A nanobody against an FRG domain-containing protein from Weissella

Target sequence: MIRKIKSLQDLYDINDEIMAAVDRANGLEVYYRGQRNSEWDIRPAISRIQKNKLIENEEYERALQKHPELFSQSQNHLGHLSVMQHYGIPTRLIDITEDILVALFFALDGQKENDNNRAMYWIIVPSSRVKTNNSDAIEIVTAMAALDDSDRKNLLTLAKQTLISTRRFNRQHVFKTKKHKSVHRLLHEVRKYVRNFEPEIVPSDLLTTYAVKANNIHQRLIAQSG

Starting nanobody sequence: QVQLVESGGGLVQPRGSLRLSCAASGFTFSILAMSWYRQAPGKEREMVSTILSIVGYTNYSDSVKGRFTISRDNAKNTVYLHMNSLKPEDTAVYYCNALYRRKEPWGQGTQVTVSS

Folding the sequences together gives this model.
């Protein structure tokens, strides 16, 4: 659905309509994102560059090695990715906000690129997909950023195949049926910061986009390569 | 003028099933949400189920969870309520309602009667 916004009143009127629909449905959260160019996809920086494609774990490792001082206070994969995002280093994170005016600021800030319009997005997320920083699902999906492209692709393929063959989400199926090197490597990455991580990897977590609060002002989506 | 026309009501035995339909016409903009409400004699109208057009999200009142399913056919501009395991307390007039451009048009209602 595309609506033109010519004033602050238009913005608030559209927001009231959307919030009324969301409130009627119950169990949804609304976040906002502003973009300076309406032709831009809502995608994380790590996946937007087509030529000279960035390799996610290489960007992650390079940031930690080149600027260790920036990461002295971060304590897990999400913390490291959040620092990278703050300094403009490409990550799988997408910035979103609970404040419509903050999003409007990001939409209107900077020079207009060519004839393209600016855009405001309403990001509607099921409450079940809004997680805390330390949830098992978040620890798993952020650890994916530390894996090379081969392991990430293997894990996504395995997760999709597991869902098709079982026709249900069941956290026991992936861990009980097969020892796979990519699963083992993901668990190793999780255990770097969650030493006694006992939960098995649930296939649906690898295919799900979660919202997480990175600090008091900003929320983020954790994008999965699909 | 947006018009909502319900159909599919009737008399049914307990534990039976019905499918209600709500056909929407006359709109020029997207309908953000379509809902089923019901009103039993002597009671206030209550929400039964809602489907959002923008995200395909569905929600149900606690009294119908697991028994009723809301769905949408975009090609026909029609929303359905599949009612299974019907109980006498489900007896009511069922109304279709839409959220459309800050307005909430209503259908005329269709009677559902579940008799023991």
């Amino acid at each position: 659905m595309i609506r033109k916004i010519k004033s602050l009143q238009d913005l608030y009127d559209i927001n009231d309509e959307i919030m009324a629909a969301v409130d009627r449905a119950n169990g949804l959260e609304v976040y906002y994102r502003g973009q300076r160019n309406s032709e831009w996809d809502i995608r994380p920086a790590i996946s937007r560059i087509q030529k000279n494609k960035l390799i996610e774990n290489e960007e992650y490792e390079r940031a930690l090695q080149k600027h260790p001082e920036l990461f002295s206070q971060s304590q897990n994969h999400l913390g490291h990715l959040s620092v990278m995002q703050h300094y403009g280093i490409p990550t799988r994170l997408i910035d979103i906000t609970e404040d419509i005016l903050v999003a409007l600021f990001f939409a209107l800030d900077g020079q207009k690129e060519n004839d393209n319009n600016r855009a405001m997005y309403w990001i509607i997320v099921p409450s079940s997909r809004v997680k805390t920083n330390n949830s098992d699902a978040i620890e798993i999906v952020t650890a994916m950023a530390a894996l090379d492209d081969s392991d990430r692709k293997n894990l996504l393929t395995l997760a999709k195949q597991t869902l098709i063959s079982t026709r249900r989400f069941n956290r026991q199926h992936v861990f009980k049926t097969k020892k796979h090197k990519s699963v083992h490597r993901l668990l190793h990455e999780v255990r770097k910061y969650v030493r006694n991580f006992e939960p098995e990897i649930v296939p649906s977590d690898l295919l799900t986009t979660y919202a997480v609060k990175a600090n008091n002002i900003h929320q983020r989506l954790i994008a999965q390569s699909g | 003028q947006v018009q909502l026309v319900e159909s599919g009501g009737g008399l049914v035995q307990p534990r039976g099933s019905l499918r209600l339909s709500c056909a929407a016409s006359g709109f020029t903009f997207s309908i953000l949400a379509m809902s089923w409400y019901r009103q039993a004699p002597g009671k206030e109208r209550e929400m039964v189920s809602t489907i959002l057009s923008i995200v395909g999200y569905t929600n149900y009142s606690d009294s119908v969870k697991g028994r009723f399913t809301i769905s949408r056919d975009n090609a026909k501009n029609t929303v359905y309520l599949h009612m299974n395991s019907l109980k006498p307390e489900d007896t009511a007039v069922y109304y279709c309602n839409a959220l459309y451009r800050r307005k909430e048009p209503w259908g005329q209602g269709t009677q559902v009667t579940v008799s023991s």

The site centres on a target helix bearing D13, E17, I18, A20, A21, R24 and A25, whose small alanines leave an open, nonpolar patch among charged side chains. Beside it lie the target's loop residues M1, R3, N26 and G27 and its strand residues L28 and I124. The nanobody meets this surface with all three binding loops, CDR1, CDR2 and CDR3.

All structures and effects on binding described here are computed predictions, not measurements. Residues are numbered sequentially along each chain, without an antibody scheme. Each round mutates the best design so far, called the incumbent.

Carrying F29→D, L32→V and L99→I, the binder of round 1 forms a stronger predicted interaction than the starting design. In CDR1, F29 has no steady contact, whereas D29 makes a salt bridge with target R3, and V32 keeps the leucine's contacts with target M1 and E17. In CDR3, I99 still covers target A20 and A21 and adds R24. Elsewhere, binder Y37 gains a hydrogen bond to target R24, binder R101 gains a backbone hydrogen bond to target E17, and binder L52 reaches target V22, while binder I54 leaves target I124. A snugger fit around R24 may explain the gain, though no mutation can be credited alone. All three are carried forward.

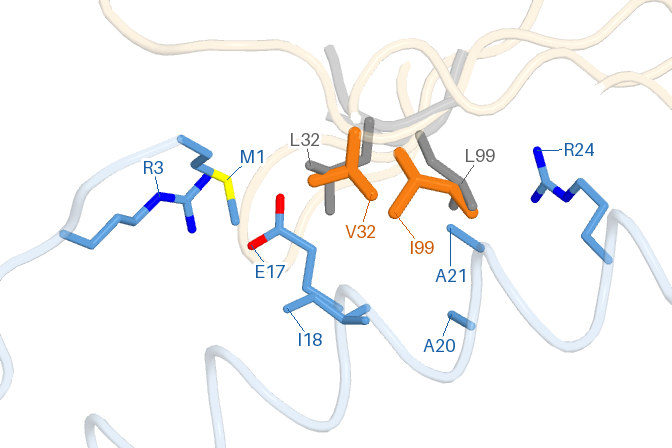
L32→V and L99→I, with old side chains in gray, new ones in orange, and target residues including M1, E17, A20, A21 and R24 in blue. Throughout, dashed lines are the polar contacts of just the one model drawn; the text counts only contacts that most of the models share.

Round 2 tries V32→W, L52→M, I54→L and Y57→W, which together seem about neutral for predicted binding. W32 adds target I18 and a hydrogen bond to E17. In CDR2, M52 adds target L28, W57 adds target G27 and P126, and L54 stays against target M1. However, binder S35 and R101 lose their hydrogen bonds, and binder V55 loses target I124. The gains from larger side chains may be paid for elsewhere, and the incumbent stands.

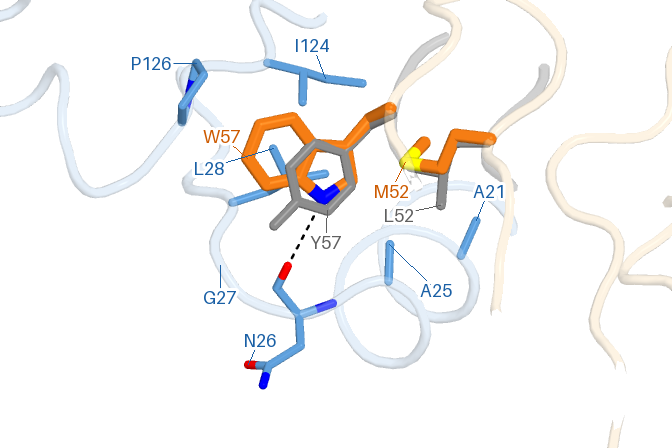
Y57→W and L52→M beside target A21, A25, G27, L28 and P126.

In round 3, S35→V, Y57→F, Y100→M and R101→Y are predicted to weaken binding greatly. No reliable bound arrangement emerges, so only the old contacts offer clues. Valine lacks the hydroxyl through which binder S35 can bond to target R24, and phenylalanine lacks the one Y57 offers the backbone of target N26. Binder Y100 only grazes target E17, while R101 has a backbone hydrogen bond with it. The effects cannot be separated.

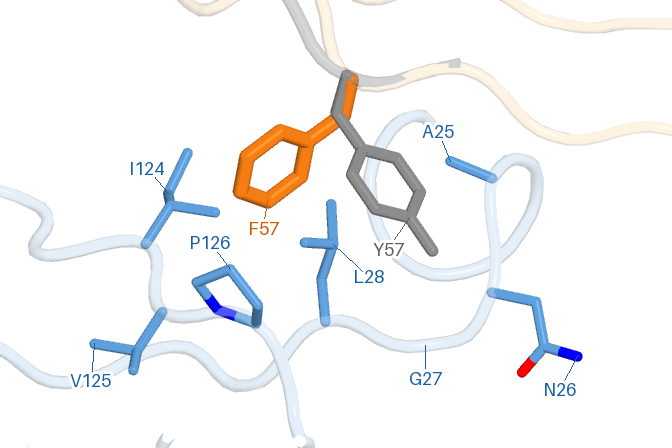
Y57→F, overlaid on the incumbent's pose, near target A25, N26 and L28.

Against the incumbent, D29→G, T50→M, Y57→F and I99→T are predicted to leave a far poorer binder in round 4, one with no dependable placement. Glycine cannot form the salt bridge to target R3, and the Y57 hydroxyl is again absent. Methionine may crowd the space T50 fills against target R24 and A25, while threonine brings a polar group to where I99 covers the target's alanines.

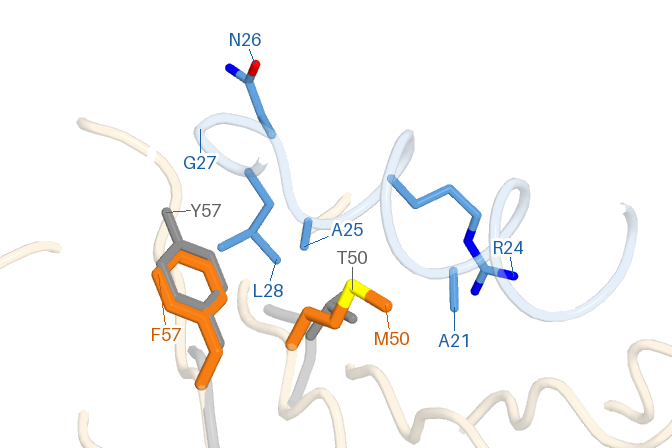
Y57→F and T50→M beside target R24, A25, N26 and L28.

In round 5 the binder is altered by S30→D, G56→P, R102→I and E104→Y, and its predicted grip tightens. D30 lies against target M1 as the serine does. Position 56 has no steady contact in either form, though proline may stiffen CDR2. CDR3 gives up two salt bridges: I102 only brushes target D13, the partner of R102, and Y104 rests on target A20 where E104 pairs with R24. Binder I54 regains target I124, binder L52 loses target V22, and binder R101 no longer sits near the like charge of target R3. Exposed salt bridges compete with water, so nonpolar cover and reduced repulsion may be worth more here. All four mutations enter the incumbent.

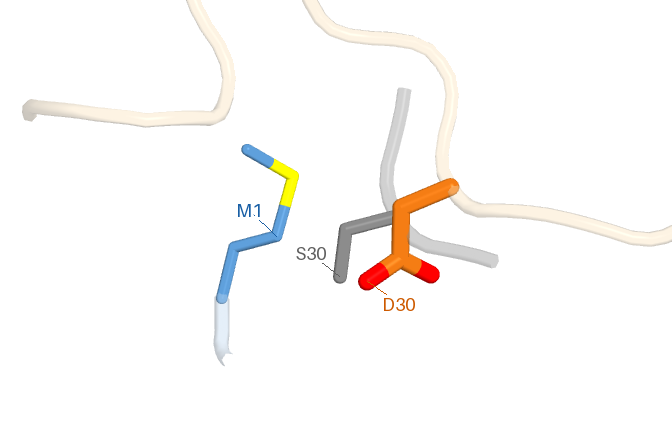
S30→D beside target M1.

With I54→G, Y57→L, N59→T and I99→M, the binder of round 6 forms a far weaker predicted interaction than the incumbent, and its position is uncertain. Glycine removes the side chain spanning target M1 and I124. Leucine cannot reproduce the Y57 hydrogen bond to target N26, and threonine may fall short of the target A25 backbone that N59 reaches. Methionine puts a more flexible chain over target A20, A21 and R24.

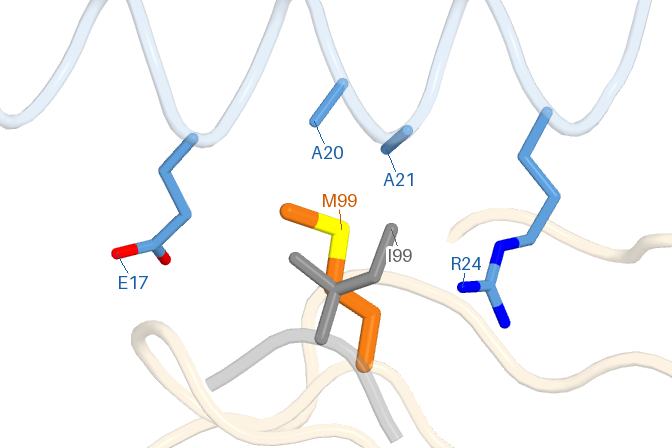
I99→M beside target E17, A20, A21 and R24.

Round 7 tests S35→G, T50→N, Y57→K and Y104→E, which appear to hurt modelled binding severely. No trustworthy complex results. In the incumbent, S35 bonds to target R24, while T50, Y57 and Y104 between them cover target A20, R24, A25 and L28. Removing that serine hydroxyl and making the covering residues more polar probably suits this largely nonpolar patch poorly.

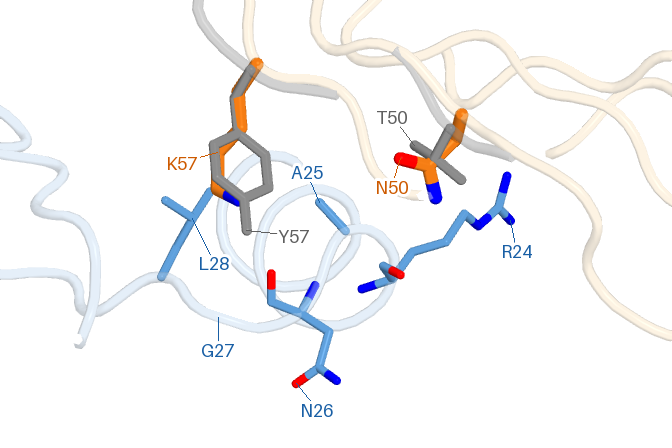
Y57→K and T50→N, overlaid on the incumbent's pose, near target R24, A25, N26 and L28.

In round 8, L52→M, V55→M, N59→H and N97→Q are predicted to weaken binding. Both methionines keep the old contacts and add target L28. H59 retains the hydrogen bond to the backbone of target A25 and also touches N26, and Q97 still bonds to target R24. The contacts do not explain the decline, but they show that touching more of the target need not help.

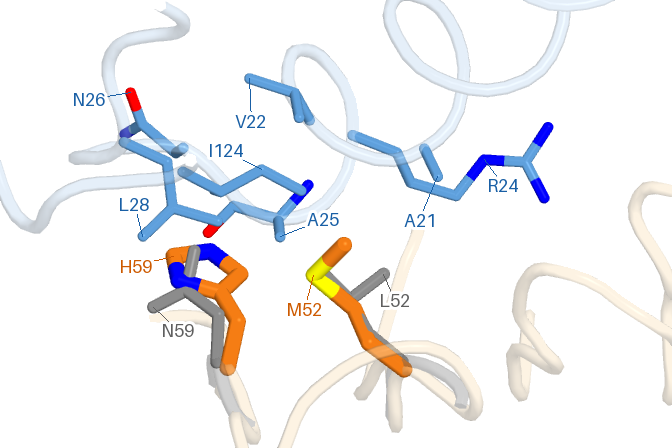
L52→M and N59→H beside target A21, A25, N26 and L28.

Relative to the incumbent, D30→I, V32→H, N97→Y and Y104→W are expected to give a much poorer binder in round 9. The variant cannot be placed with confidence, and crowding is one possible cause. Bulky rings replace compact V32, against target M1 and E17, and N97, a hydrogen-bond partner of target R24. The ring over target A20 also grows, while position 30, beside target M1, loses its charge.

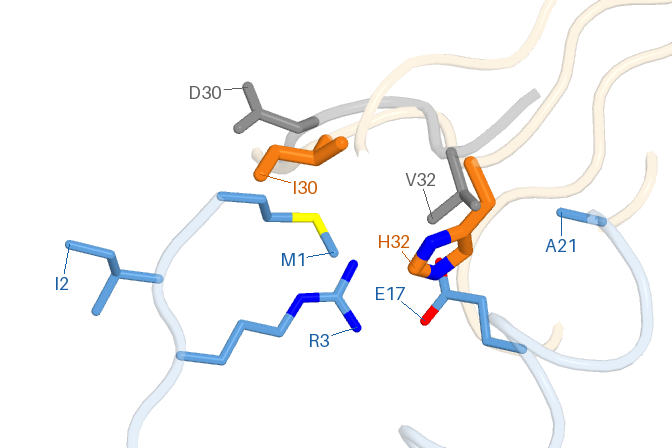
V32→H and D30→I, overlaid on the incumbent's pose, near target M1, R3 and E17.

Round 10 alters the binder by S35→K, Y57→T, N97→L and R101→L. Its predicted grip loosens sharply, leaving no well-defined complex. Binder S35 and N97 both bond to target R24, and their replacements would confront that arginine with a like charge and a hydrocarbon. T57 offers no ring to target A25 and L28. Whether L101 could keep the backbone hydrogen bond with target E17 is unknown.

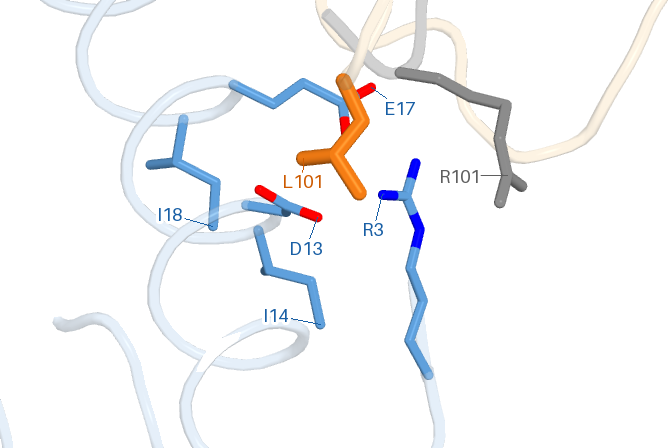
R101→L, overlaid on the incumbent's pose, near target R3, D13 and E17.

Bearing L52→M, V55→I and Y100→I, the binder of round 11 makes a much weaker computed interaction than the incumbent, with no settled geometry. In the incumbent, L52 lies on target A21 and A25, V55 lies on target I124, and Y100 hardly meets target E17. These contacts do not account for so large a loss. Y100 might support the shape of CDR3, but it is not tested alone.

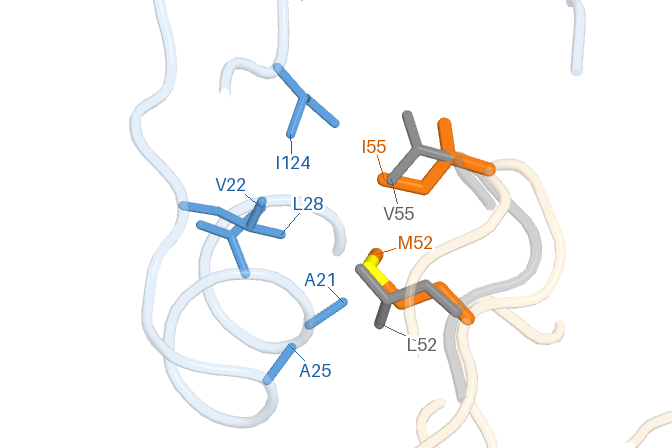
L52→M and V55→I, overlaid on the incumbent's pose, near target A21, A25 and I124.

Round 12 introduces L52→F, Y57→R and R101→N, which seem very damaging to predicted binding. Without a credible bound structure, the reasons are tentative. A rigid phenyl ring may not fit where L52 meets target A21 and A25, and arginine brings charge to where Y57 covers target A25 and L28. The bond between binder R101 and target E17 involves backbone, so the effect of asparagine is harder to judge.

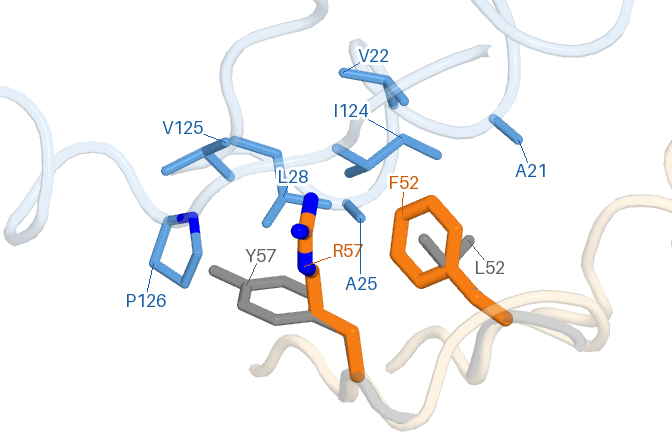
Y57→R and L52→F, overlaid on the incumbent's pose, near target A21, A25 and L28.

In round 13, L52→F, I54→V, I99→L and Y104→R are predicted to weaken binding greatly, and the binder's placement is again unresolved. Besides repeating the ring at 52, the set shortens the side chain that reaches target M1 and I124. It also restores the leucine at 99, which misses target R24 in the starting design, and replaces the tyrosine over target A20 with a charge that could repel R24.

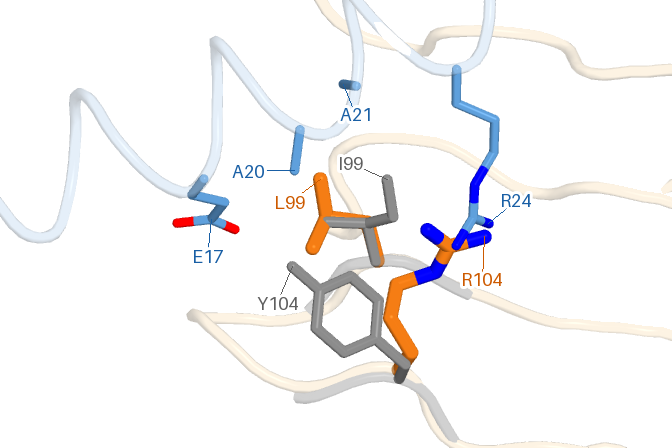
I99→L and Y104→R, overlaid on the incumbent's pose, near target A20, A21 and R24.

Against the incumbent, Y57→F, R101→H and Y104→K are predicted to leave binding about unchanged in round 14. F57 loses the hydrogen bond to target N26 but still covers A25 and L28. H101 keeps the backbone bond with target E17, and K104 only skims target A20 and R24. The ring at 57 thus appears to matter more than its hydroxyl, which suggests that the losses in rounds 3 and 4 owe much to the accompanying mutations. Likewise, positive charge at 104 is unlikely to explain round 13 alone. The incumbent is retained.

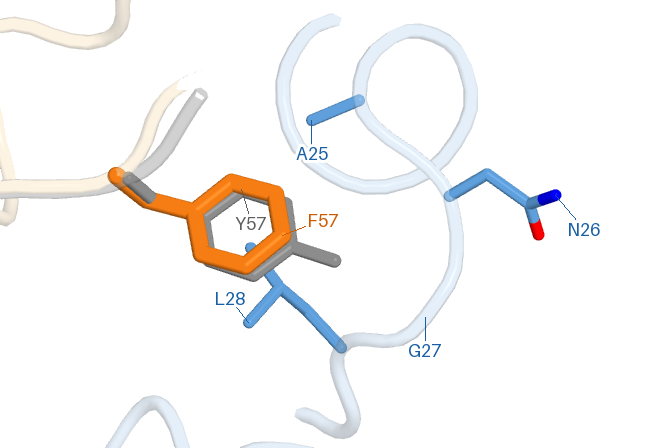
Y57→F beside target A25, N26, G27 and L28.

In round 15 the binder is changed by D29→S, T58→P, I99→L and Y104→E, and its modelled grip becomes far looser. Positions 29 and 58 have no steady contact before or after, the earlier D29 salt bridge being absent from this incumbent. L99 keeps target A20 and A21 but loses R24. Binder Y37 also loses its packing and hydrogen bond with R24, and binder V32 leaves target M1. E104 trades target A20 for the salt bridge to R24, and binder Y57 adds target P126, yet these do not compensate. The pattern mirrors round 1 and suggests that I99 helps seat R24 against Y37, although proline could also distort CDR2.

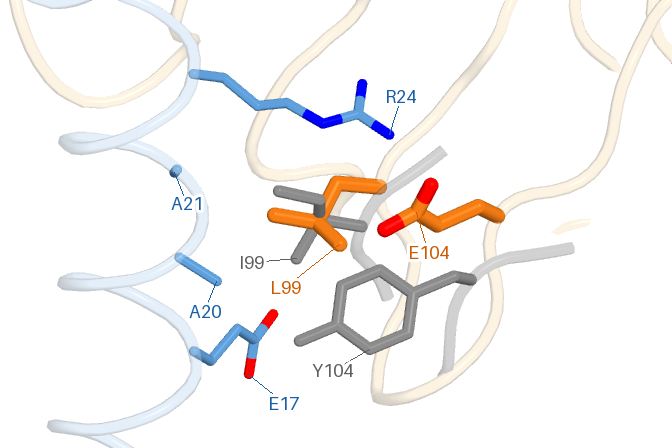
I99→L and Y104→E beside target E17, A20, A21 and R24.

Round 16 examines S35→D, I54→W and R101→N, which appear to reduce predicted binding heavily and yield no convincing complex. Aspartate might seem a natural partner for target R24, but it is larger than serine and costly to strip of water. Tryptophan may overfill the place of I54 against target M1 and I124, and the role of N101 near target E17 remains unclear.

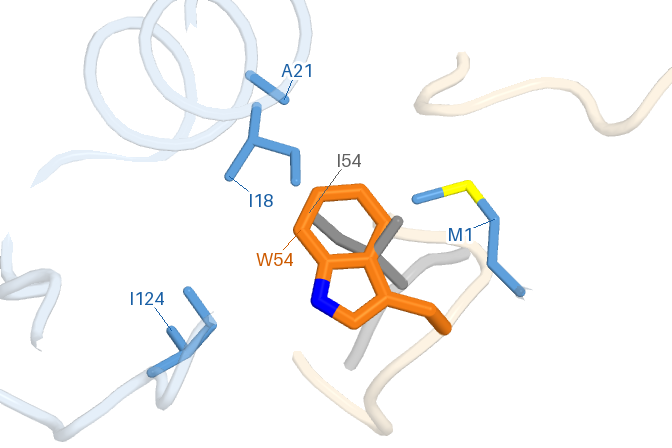
I54→W beside target M1, I18, A21 and I124.

In round 17, D30→Y, L52→I, N59→Y and Y100→M are predicted to weaken binding severely, with no reliable placement. Large rings replace D30, beside target M1, and N59, which bonds to the backbone of target A25. Isoleucine shifts the branch point of the side chain covering target A21 and A25. Binder Y100 is also replaced, as in rounds 3 and 11, so its faint contact with target E17 may understate its importance.

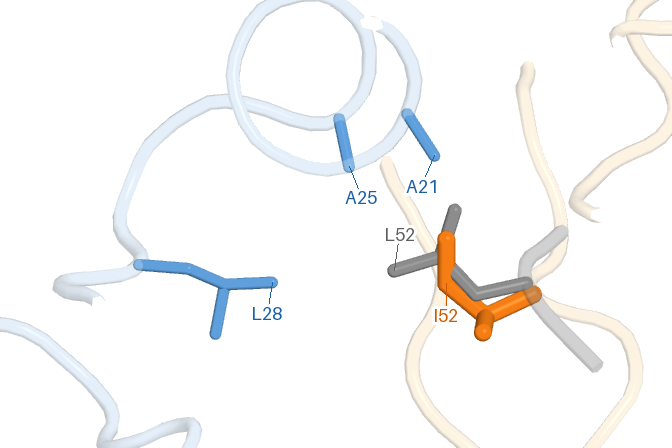
L52→I, overlaid on the incumbent's pose, near target A21, A25 and L28.

The best design overall comes from round 5 and carries F29→D, S30→D, L32→V, G56→P, L99→I, R102→I and E104→Y. It is predicted to bind far better than the start, with moderate confidence in the modelled interface.

Final sequence: QVQLVESGGGLVQPRGSLRLSCAASGFTDDIVAMSWYRQAPGKEREMVSTILSIVPYTNYSDSVKGRFTISRDNAKNTVYLHMNSLKPEDTAVYYCNAIYRIKYPWGQGTQVTVSS

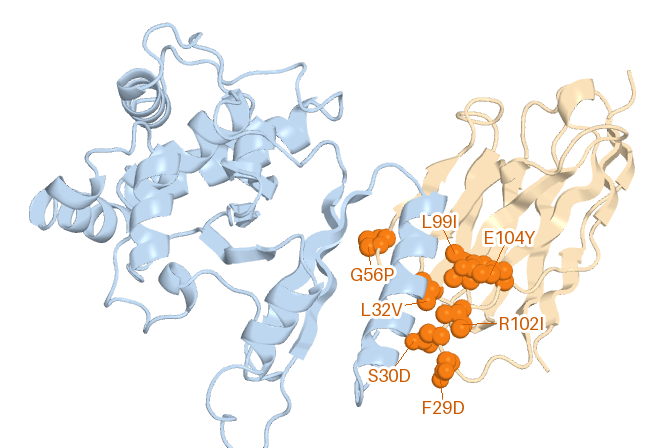
The final complex, with the target in pale blue, the binder in pale orange, and side chains that differ from the start as orange spheres.

The predictions favor a binder that covers the target's A20, A21 and A25 with compact, mostly nonpolar side chains, here A33, T50, L52 and I99. They favor surrounding target R24 with neutral hydrogen-bond partners, namely binder S35, N97 and framework Y37, while a salt bridge from position 104 appears dispensable. At the edge of the site, they favor an aromatic ring at binder 57 over target A25 and L28, with binder N59 bonding to the target backbone. Modest aliphatic residues at binder 32, 54 and 55 cover target M1 and I124, and binder positions 101 and 104 tolerate some variation.

The predictions disfavor sets that remove the ring at binder 57, put phenylalanine at 52, or replace S35, N97, I99 or Y100. Because every mutation comes with others, these preferences are inferences. Together they suggest preserving the close fit around the target's alanines and R24 before seeking extra contacts or charge pairs.